# Redesigning a nanobody against an archaeal reductase

The target is 2,5-diamino-6-(ribosylamino)-4(3H)-pyrimidinone 5'-phosphate reductase from Candidatus Marsarchaeota.

Target sequence: MRPYTILNFAMTVDGKIASYTGESSISSELDKRRVHELRASVDAVVVGSNTVLVDDPRLDVRYVEGRDPLKVVVDGSLKIPLNSRLVTLYPGKLIVGCTQKADAGKVRELESRGVRLVRCGVGEHVDLPFFFEKLYELGIRRVLVEGGGELNWHLLVNGLINEVQLTVAPFIVGGKDAITPVEGKGFPYIKDGFKLRLTEVKQIGEEVILHYSVTGR

Starting nanobody, numbered sequentially like the target: QVQLQESGGGLVQAGGSLRLSCAASGTNFSFRNFGWYRQAPGKEREFVAAIRGNGKTHYADSVKGRFTISRDNAKNTVYLQMNSLKPEDTAVYYCAVLGASRRDGDPYEYWGQGTQVTVSS

Predicted structure:
């Protein structure tokens, strides 16, 4: 058994989540409120370690009324900084998935601060199917994934995403090196990719919100 | 709190070189994206160079081949090596941390105070 998992991101019309420099001011106030409503509707918010390193996010609920979700970081080698906001502000709500390659001293330090460590896998990468089963065992039923692109790829290839919700924002940024919502190895043919079924289209201001179900979940 | 401090600016003759430094404090910058921007009097701030957390670099066309951005993660410092300087490179140079989605609700960027570079003809 695994949580119902929603992949959520905002992108430009040309499919970028950030410019080639990594700058990502594409979110509107309306989209921000919608995302915080989504956070309040789930049991946990999941991000990859790179998102923590680059953005230092709080993953909390502000701007709307609602319950604060658990914070989950997928971090195979345990790169999360001890001074990150997730560790300093929300240690008791933070779950970190790591592998046996995680430094034992750092594991102890994080646990002493109240962080829950879950070891899943022996290699460089967290065993994501096993980790998501552990999240379910912890009572987590609904999950919001807020990236980044490598995590999104690995969740998709492991069949762990039930639904995709994306915001298409009114920008074209270009750049062959600009950052995209799903990274990773990719497929050589479009027909090899993940087929989706459109379930909802909404316009909010100058943004379009799209909901897709993932076929075969 | 994230703080950025630029240094290494000054007066230099055309054709000369300067190395700017940007020391970062208040967070771990090992994987953060950094940029250098500049602003000449009466002009808008413009992009100069960027280095992403994965080491990938990008440059404005006006500085390609003359400027090199680099980082030293052990010192939490980003550098801009500026060679073959021209009078039109005269500006206040700013270091910035780039990234952070507005969706989380915090500032998506942090800026230093700037360092003056003046290139005499």
């Amino acid at each position: 058994m695994r949580p119902y998992t929603i992949l959520n991101f905002a992108m430009t019309v040309d499919g970028k989540i950030a410019s080639y420099t990594g700058e990502s001011s594409i979110s509107s106030e309306l989209d921000k409120r919608r995302v915080h409503e989504l956070r309040a509707s789930v049991d946990a918010v999941v991000v990859g370690s790179n998102t923590v390193l680059v953005d230092d996010p709080r993953l909390d609920v502000r701007y709307v009324e609602g319950r604060d979700p658990l914070k989950v970081v997928v971090d195979g080698s345990l790169k999360i900084p001890l001074n990150s906001r997730l560790v300093t502000l929300y240690p008791g709500k933070l779950i970190v998935g790591c592998t046996q390659k995680a430094d034992a001293g750092k594991v102890r330090e994080l646990e002493s601060r109240g962080v829950r460590l879950v070891r899943c896998g022996v290699g460089e990468h967290v065993d994501l199917p096993f980790f998501f089963e552990k999240l379910y065992e912890l009572g987590i039923r609904r999950v919001l994934v807020e990236g980044g692109g490598e995590l999104n790829w690995h969740l998709l290839v492991n069949g762990l995403i039930n639904e995709v919700q994306l915001t298409v924002a009114p920008f074209i940024v270009g750049g062959k090196d600009a950052i995209t919502p799903v990274e990773g190895k990719g497929f050589p043919y479009i027909k090899d990719g993940f087929k989706l079924r459109l379930t909802e289209v909404k316009q909010i201001g100058e943004e379009v919100i799209l909901h897709y179900s993932v076929t075969g979940r | 709190q994230v703080q950025l401090q630029e240094s290494g600016g000054g007066l230099v003759q055309a054709g000369g070189s300067l190395r700017l430094s940007c020391a970062a404090s208040g967070t771990n910058f090992s994987f953060r994206n950094f940029g250098w921007y500049r602003q000449a009097p009466g002009k808008e701030r413009e992009f100069v160079a960027a280095i992403r957390g994965n080491g990938k670099t990008h440059y404005a066309d006006s500085v390609k081949g003359r400027f090199t951005i680099s980082r030293d993660n052990a010192k939490n410092t980003v550098y801009l090596q500026m060679n073959s300087l021209k009078p039109e490179d005269t500006a206040v140079y700013y270091c910035a941390v780039l990234g952070a989605s507005r969706r989380d609700g915090d500032p998506y960027e942090y800026w230093g105070q700037g360092t003056q570079v003046t290139v005499s003809s």

All structures and effects described here come from computation, not from experiment.

## 1. F31Y+H58Y

The binder's Phe31, in CDR1, rests against target Leu53. Its His58, in CDR2, lies against target Tyr20 and Asp177 and hydrogen-bonds to the latter. Binding-wise, the mutant is predicted to be improved, and it becomes the running best.

Both tyrosines preserve those contacts, while the binder's Arg52 gains a hydrogen bond to the backbone of target Tyr20. Tyrosine may suit position 58 by pairing a larger ring with a hydrogen-bond donor, though either replacement could be responsible.

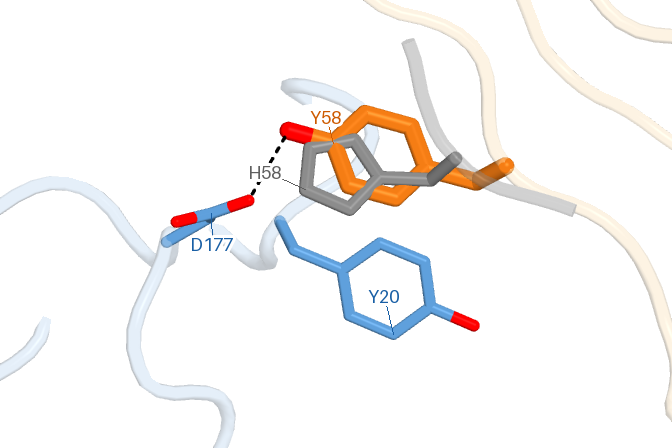
H58Y beside target Tyr20 and Asp177, with the old side chain gray, the new one orange and target residues blue. These views use one predicted model apiece and draw its polar contacts as dashes; only those that persist from model to model count as bonds in the text.

## 2. D104Y+Y108H

In CDR3, Asp104 forms salt bridges with target Arg39 and Arg62 and hydrogen-bonds to the target backbone at Arg58 and Leu59. The binder's Tyr108 touches target Glu23 and Ser25. This mutant may well bind less tightly than the running best, by prediction.

Tyr104 meets target Val35 and Glu146 instead, and His108 finds no stable partner. A neutral ring probably cannot replace a carboxylate among arginines.

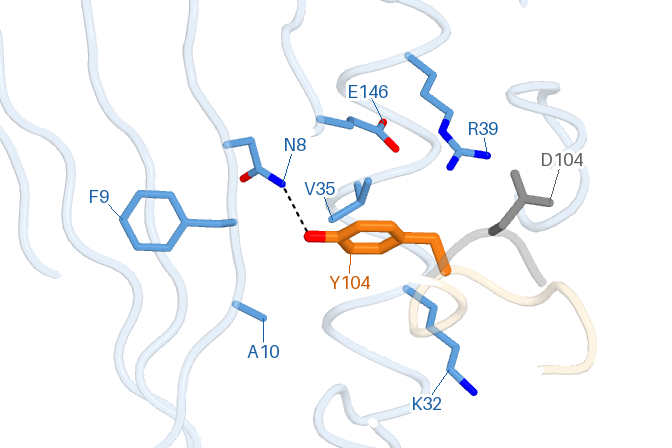
D104Y with target Val35, Arg39 and Glu146.

## 3. N33D+R103Y

The binder's Asn33 only grazes target Thr21, Gly22 and Val54. Its Arg103 contacts target Phe9, Ala10 and Val35 and pairs with Asp31, but also sits near the positive Arg34. The modelled result is essentially no change from the running best, so neither replacement is kept.

Tyr103 hydrogen-bonds to target Asn8 and lies against Lys32, Val35 and Glu146, while Asp33 stays marginal. The new packing may offset the lost salt bridge, or the two replacements may cancel.

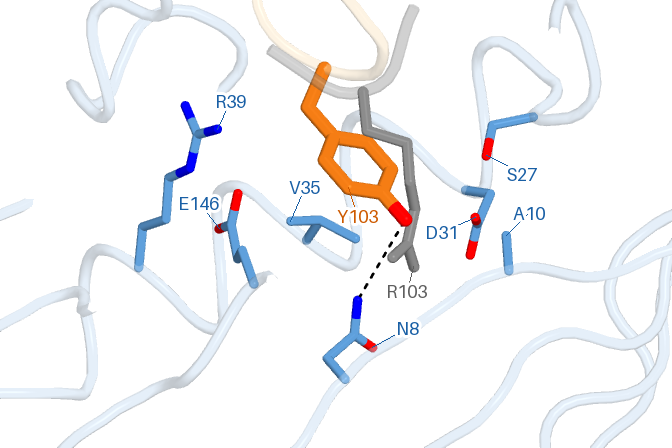
R103Y with target Asn8, Asp31, Val35 and Glu146.

## 4. L98R+R103E

The binder's Leu98 touches target Glu23, and its Arg103 bridges to target Asp31. Relative to the running best, the pair weakens the predicted association.

Arg98 touches Glu23 without forming a salt bridge. Glu103 gives up the arginine's packing and pairs with target Arg39, which the binder's Asp104 loses. The neighboring acids may be competing for one partner.

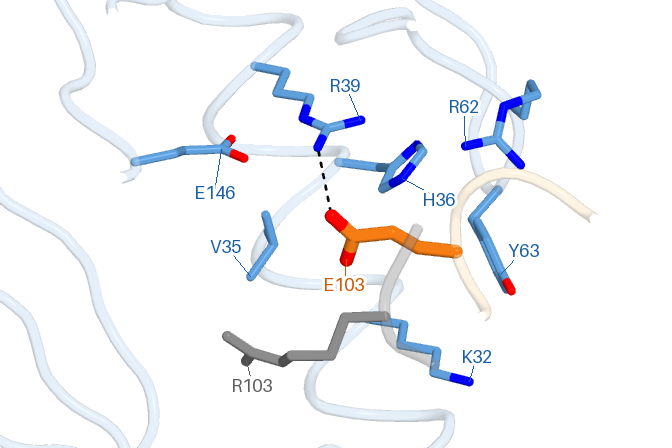
R103E with target Val35, Arg39 and Arg62, the old binder laid onto the new pose.

## 5. D104Y+G105Y

The binder's Asp104 holds target Arg39 and Arg62, and its Gly105 makes a backbone hydrogen bond to target Tyr63. Predicted binding is severely impaired.

The pose shifts. Tyr104 has no lasting contact, and Tyr105 reaches target Ser27, Asp31, Lys32 and Val35, while the binder's Arg103 loses its hold on Phe9, Ala10 and Asp31. Two bulky rings seem incompatible with the loop's original fit.

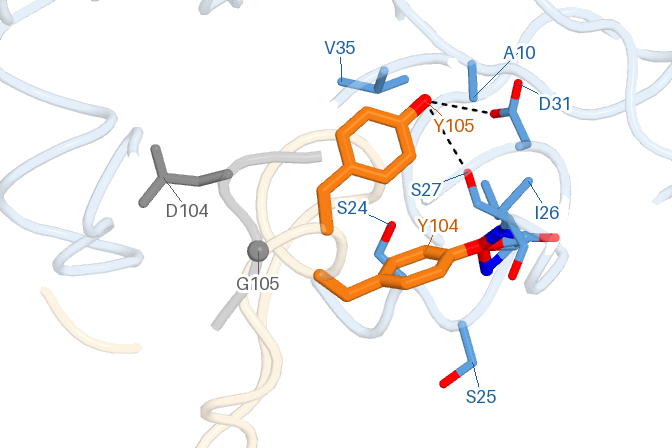
D104Y+G105Y with target Ser27, Asp31 and Val35, the old binder laid onto the new pose.

## 6. Y31E+K56H

The binder's Tyr31 leans on target Leu53, and its Lys56 forms a salt bridge with target Asp177. The prediction is that this mutant binds less tightly than the running best.

Glu31 still touches Leu53, but His56 has no steady partner. Glutamate is likely a poorer neighbor for leucine than a ring is, and a short, mostly neutral histidine is an unlikely substitute in a salt bridge.

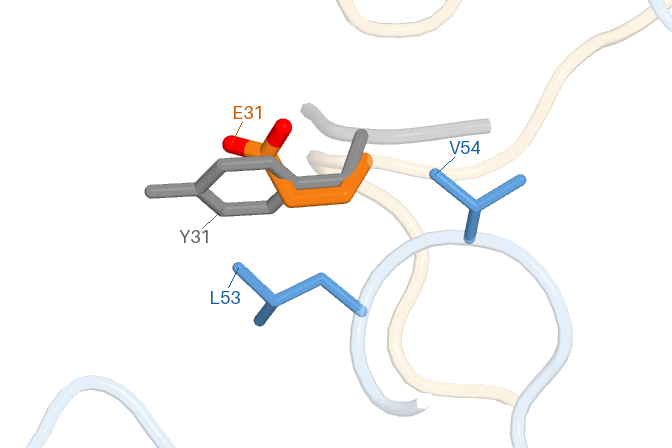
Y31E beside target Leu53 and Val54.

## 7. D104H+Y108K

The binder's Asp104 pairs with target Arg39 and Arg62, while its Tyr108 lies on target Glu23 and Ser25. The computed outcome is a regression from the running best.

His104 contacts target Thr51, Asp55 and Pro57 and hydrogen-bonds to Glu146, but the salt bridges are gone. Lys108 makes no stable contact, even with Glu23. The new contacts apparently do not repay these losses.

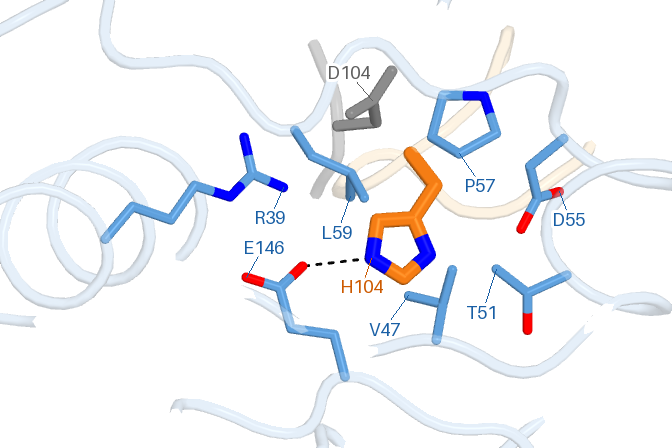
D104H with target Arg39, Asp55, Pro57 and Glu146.

## 8. Y58M+D104F

The binder's Tyr58 engages target Tyr20 and Asp177, and its Asp104 sits between target Arg39 and Arg62. Relative to the running best, the modelled association is far weaker.

No reliable pose emerges, so new contacts cannot be assigned. Removing polar groups from two separate patches at once is a plausible cause.

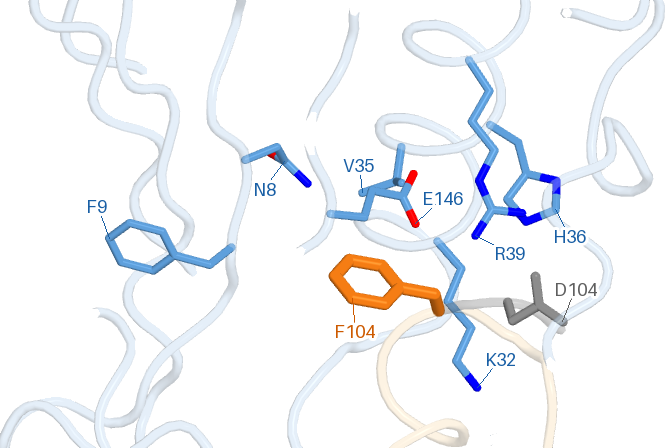
D104F with target Val35, His36 and Arg39.

## 9. Y58M+G99W

The binder's Tyr58 hydrogen-bonds to target Asp177, and its Gly99 skims target Gly22, Glu23, Ser24 and Asp55. Binding-wise, the mutant is predicted to be heavily impaired.

Met58 lies against target Tyr20 and Thr21 but loses Asp177, and Trp99 presses on target Asp55. The missing hydrogen bond and the added bulk could both contribute.

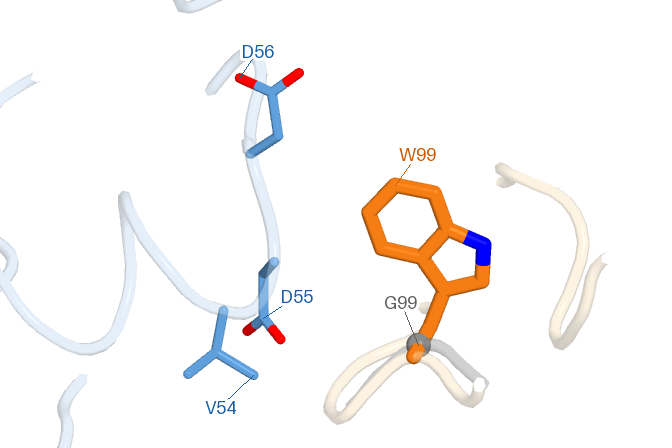
G99W beside target Val54, Asp55 and Asp56.

## 10. Y31E+R103A

The binder's Tyr31 contacts target Leu53, while its Arg103 reaches target Phe9, Ala10, Asp31 and Val35. This mutant is expected to bind less tightly than the running best.

Glu31 stays on Leu53, and Ala103 keeps only the backbone hydrogen bond to target His36. Alanine is probably too small to cover this surface, although Glu31 may share the blame.

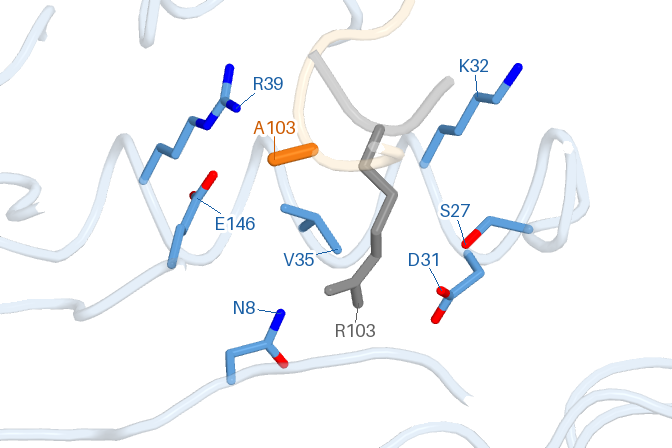
R103A with target Asp31, Lys32 and Val35.

## 11. R32G+D104P

The binder's Arg32 lies against target Val54 and hydrogen-bonds to its backbone, and its Asp104 bridges target Arg39 and Arg62. The prediction is a large regression from the running best.

Gly32 loses touch with the target and the pose moves, putting Pro104 against target Phe9, Ala10 and Val35, where the binder's Arg103 had been. Proline lacks a charge and restricts the backbone, which may help to reshape the loop.

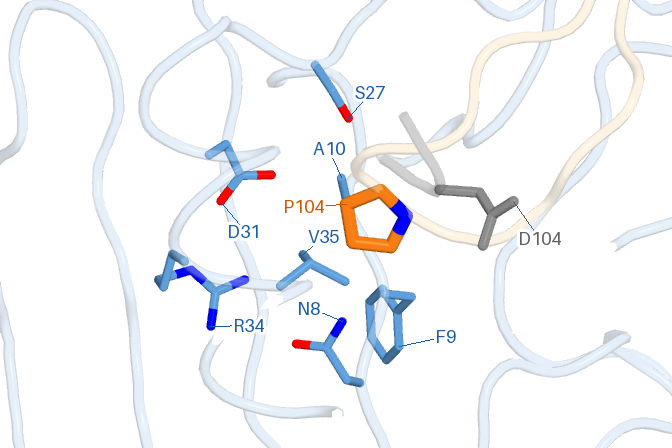
D104P with target Phe9, Ala10 and Val35, the old binder laid onto the new pose.

## 12. N28V+E109T

The binder's Asn28 touches target Pro81, and its Glu109 sits close to the like-charged target Glu23. Together the replacements strengthen the predicted association, giving a new running best.

Val28 keeps the Pro81 contact, and Thr109 merely brushes Glu23. The binder's Leu98 and Gly99 gain contacts with target Thr21 and Gly22, respectively. Relief of charge repulsion is a plausible reason, though valine may also suit the proline.

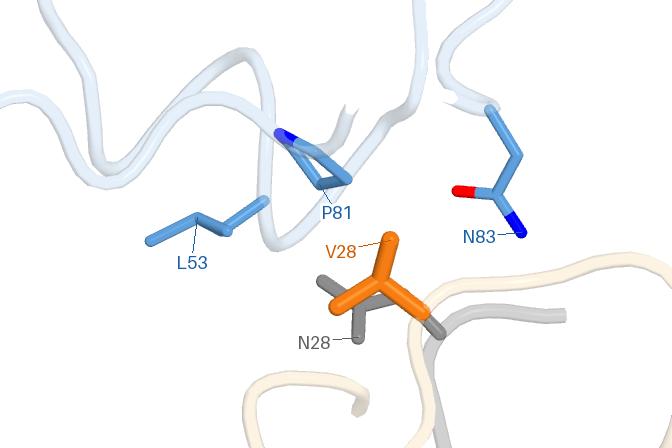
N28V with target Leu53, Pro81 and Asn83.

## 13. V28N+R103Y

The binder's Val28 rests on target Pro81. Its Arg103 contacts target Asn8, Phe9, Ala10, Asp31 and Val35, with Arg34 close by. Predicted binding is improved, and this mutant becomes the running best.

The restored Asn28 now hydrogen-bonds to the backbone of target Leu53, and Tyr103 lies against target Lys32 and Val35. The binder's Arg102 gains hydrogen bonds to the target backbone at Ala10 and Ile17. That rearrangement may explain the gain, but R103Y brought no net benefit alongside N33D, so context seems to matter.

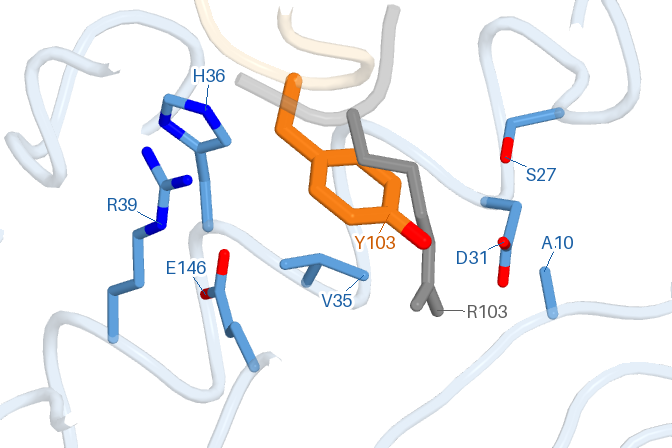
R103Y with target Ala10, Asp31, Val35 and His36.

## 14. K56F+G99A

The binder's Lys56 pairs with target Asp177, and its Gly99 lightly touches target Gly22 to Ser24 and Asp55. By prediction, the mutant binds much less tightly than the running best.

Phe56 finds no stable partner. Ala99 contacts target Glu23 and Ser24, while the binder's Arg102 loses its bond to target Ala10. The lost salt bridge is one likely cost, and even a methyl group at 99 may nudge CDR3 aside.

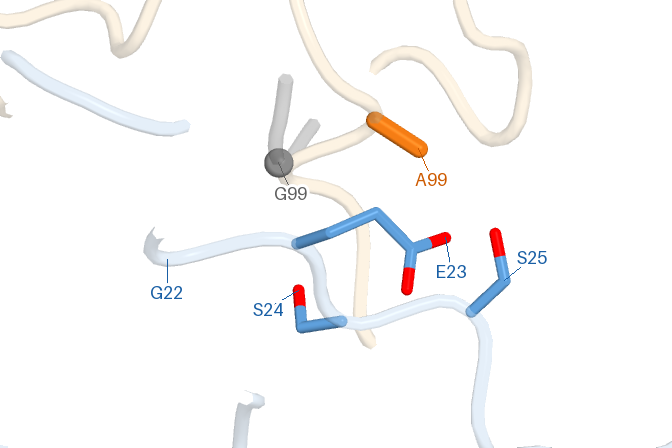
G99A beside target Gly22, Glu23 and Ser24.

## 15. G99D+Y108F

The binder's Gly99 passes near target Asp55. Its Tyr108 now lies on target Ser24 and Ser25 and hydrogen-bonds to the backbone of Ser27. The modelled outcome is a step back from the running best.

Asp99 touches target Val54 but brings a negative charge close to Asp55. Phe108, lacking the hydroxyl, keeps only Ser25. Either change could account for the decline.

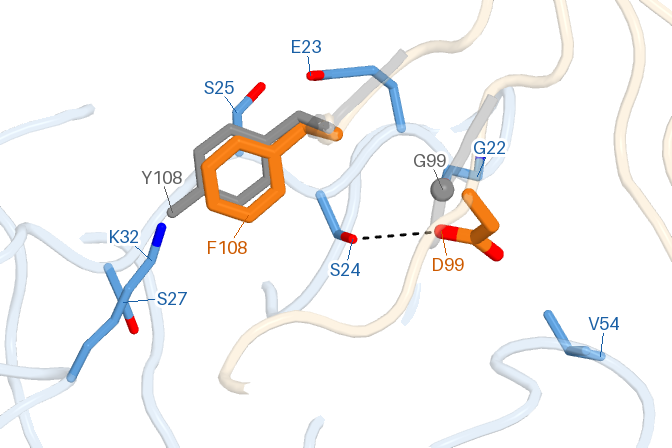
G99D+Y108F with target Ser24, Ser25, Ser27 and Val54.

## 16. Y58I+Y103F

The binder's Tyr58 contacts target Tyr20 and Asp177, and its Tyr103 rests on target Lys32 and Val35. Relative to the running best, the predicted association is greatly weakened.

Ile58 retains only Tyr20, and the binder's Arg52 loses its bond to that residue's backbone. Phe103 keeps Val35 but trades Lys32 for target Ala10 and Ser27. As with methionine at 58, losing Asp177 is a likely cost, though the share due to Phe103 is unknown.

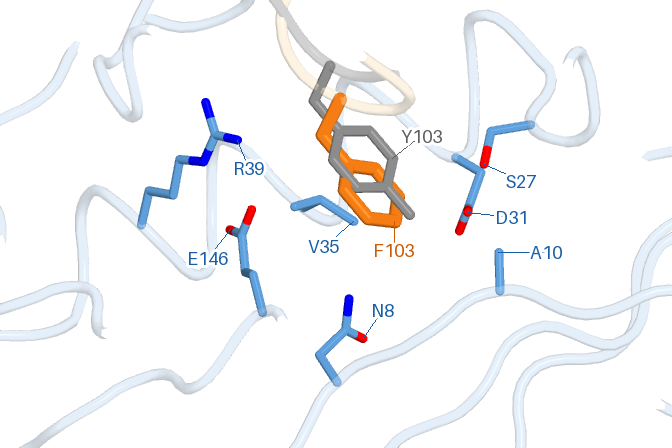
Y103F with target Ala10, Ser27 and Val35.

## 17. R52T+Y103L

The binder's Arg52 hydrogen-bonds to the backbone of target Tyr20 and Asp177 and lies against Thr21 and Ile179. Its Tyr103 touches target Lys32 and Val35. Binding is predicted to be sharply impaired.

Thr52 hardly reaches Tyr20. Leu103 keeps the tyrosine's contacts, but the binder's Arg102 loses its bonds to target Ala10 and Ile17. Threonine looks too short for arginine's job, and the disturbance in CDR3 may add to the loss.

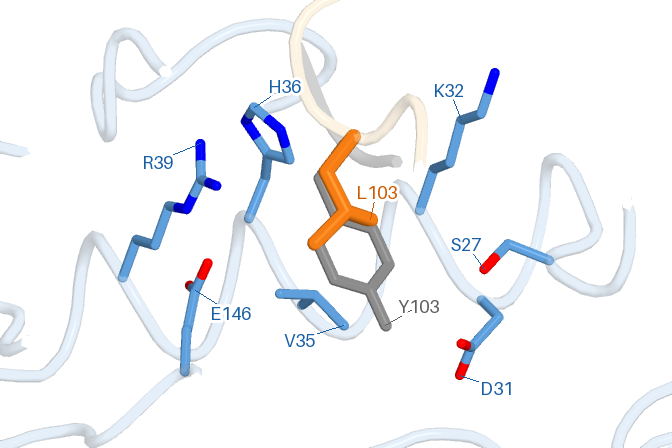
Y103L with target Lys32, Val35 and His36.

## 18. R102V+D104W

The binder's Arg102 bonds to the backbone of target Ala10 and Ile17. Its Asp104 pairs with target Arg39 and contacts Pro57 and Arg58. This mutant is expected to bind far less tightly than the running best.

The pose shifts, leaving Val102 on target Ser24 and Trp104 against target Phe9, Ala10, Lys32, Val35 and Glu146. Even this broad contact apparently cannot make up for the lost polar interactions.

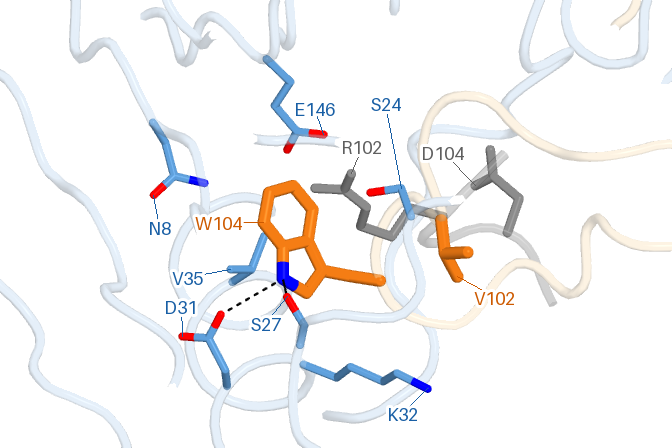
R102V+D104W with target Ser24, Lys32, Val35 and Glu146, the old binder laid onto the new pose.

## What this target wants

The best design overall is mutant 13, which differs from the start by F31Y+H58Y+R103Y+E109T. It is predicted to bind far better than the starting nanobody, with a confidently modelled interface.

Final sequence: QVQLQESGGGLVQAGGSLRLSCAASGTNFSYRNFGWYRQAPGKEREFVAAIRGNGKTYYADSVKGRFTISRDNAKNTVYLQMNSLKPEDTAVYYCAVLGASRYDGDPYTYWGQGTQVTVSS

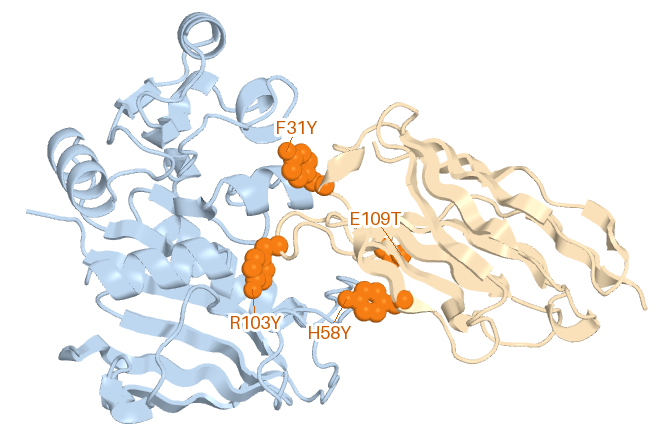
The final complex, with the target pale blue, the binder pale orange and side chains that differ from the start as orange spheres.

Every mutant carries two replacements, so preferences at single positions are inferences. In CDR2, the predictions favor polar partners around target Tyr20 and Asp177: a long Arg52 that reaches the backbone, a positive Lys56 and a hydrogen-bonding Tyr58. In CDR1, they favor an aromatic ring at 31 against target Leu53, with the binder's Arg32 on target Val54.

In CDR3, they favor Arg102 for bonding to the target backbone and a large side chain at 103, tyrosine in the best design, against target Lys32 and Val35. The binder's Asp104 and Asp106 supply negative charges for target Arg39 and Arg85, and its Tyr108 offers a hydroxyl to the backbone of target Ser27. Glycine is favored at 99, and a neutral residue at 109 near target Glu23.

Above all, the predictions argue against replacing the binder's Asp104 with a ring, adding a side chain at 99, or trading the polar groups of CDR2 for purely hydrophobic ones.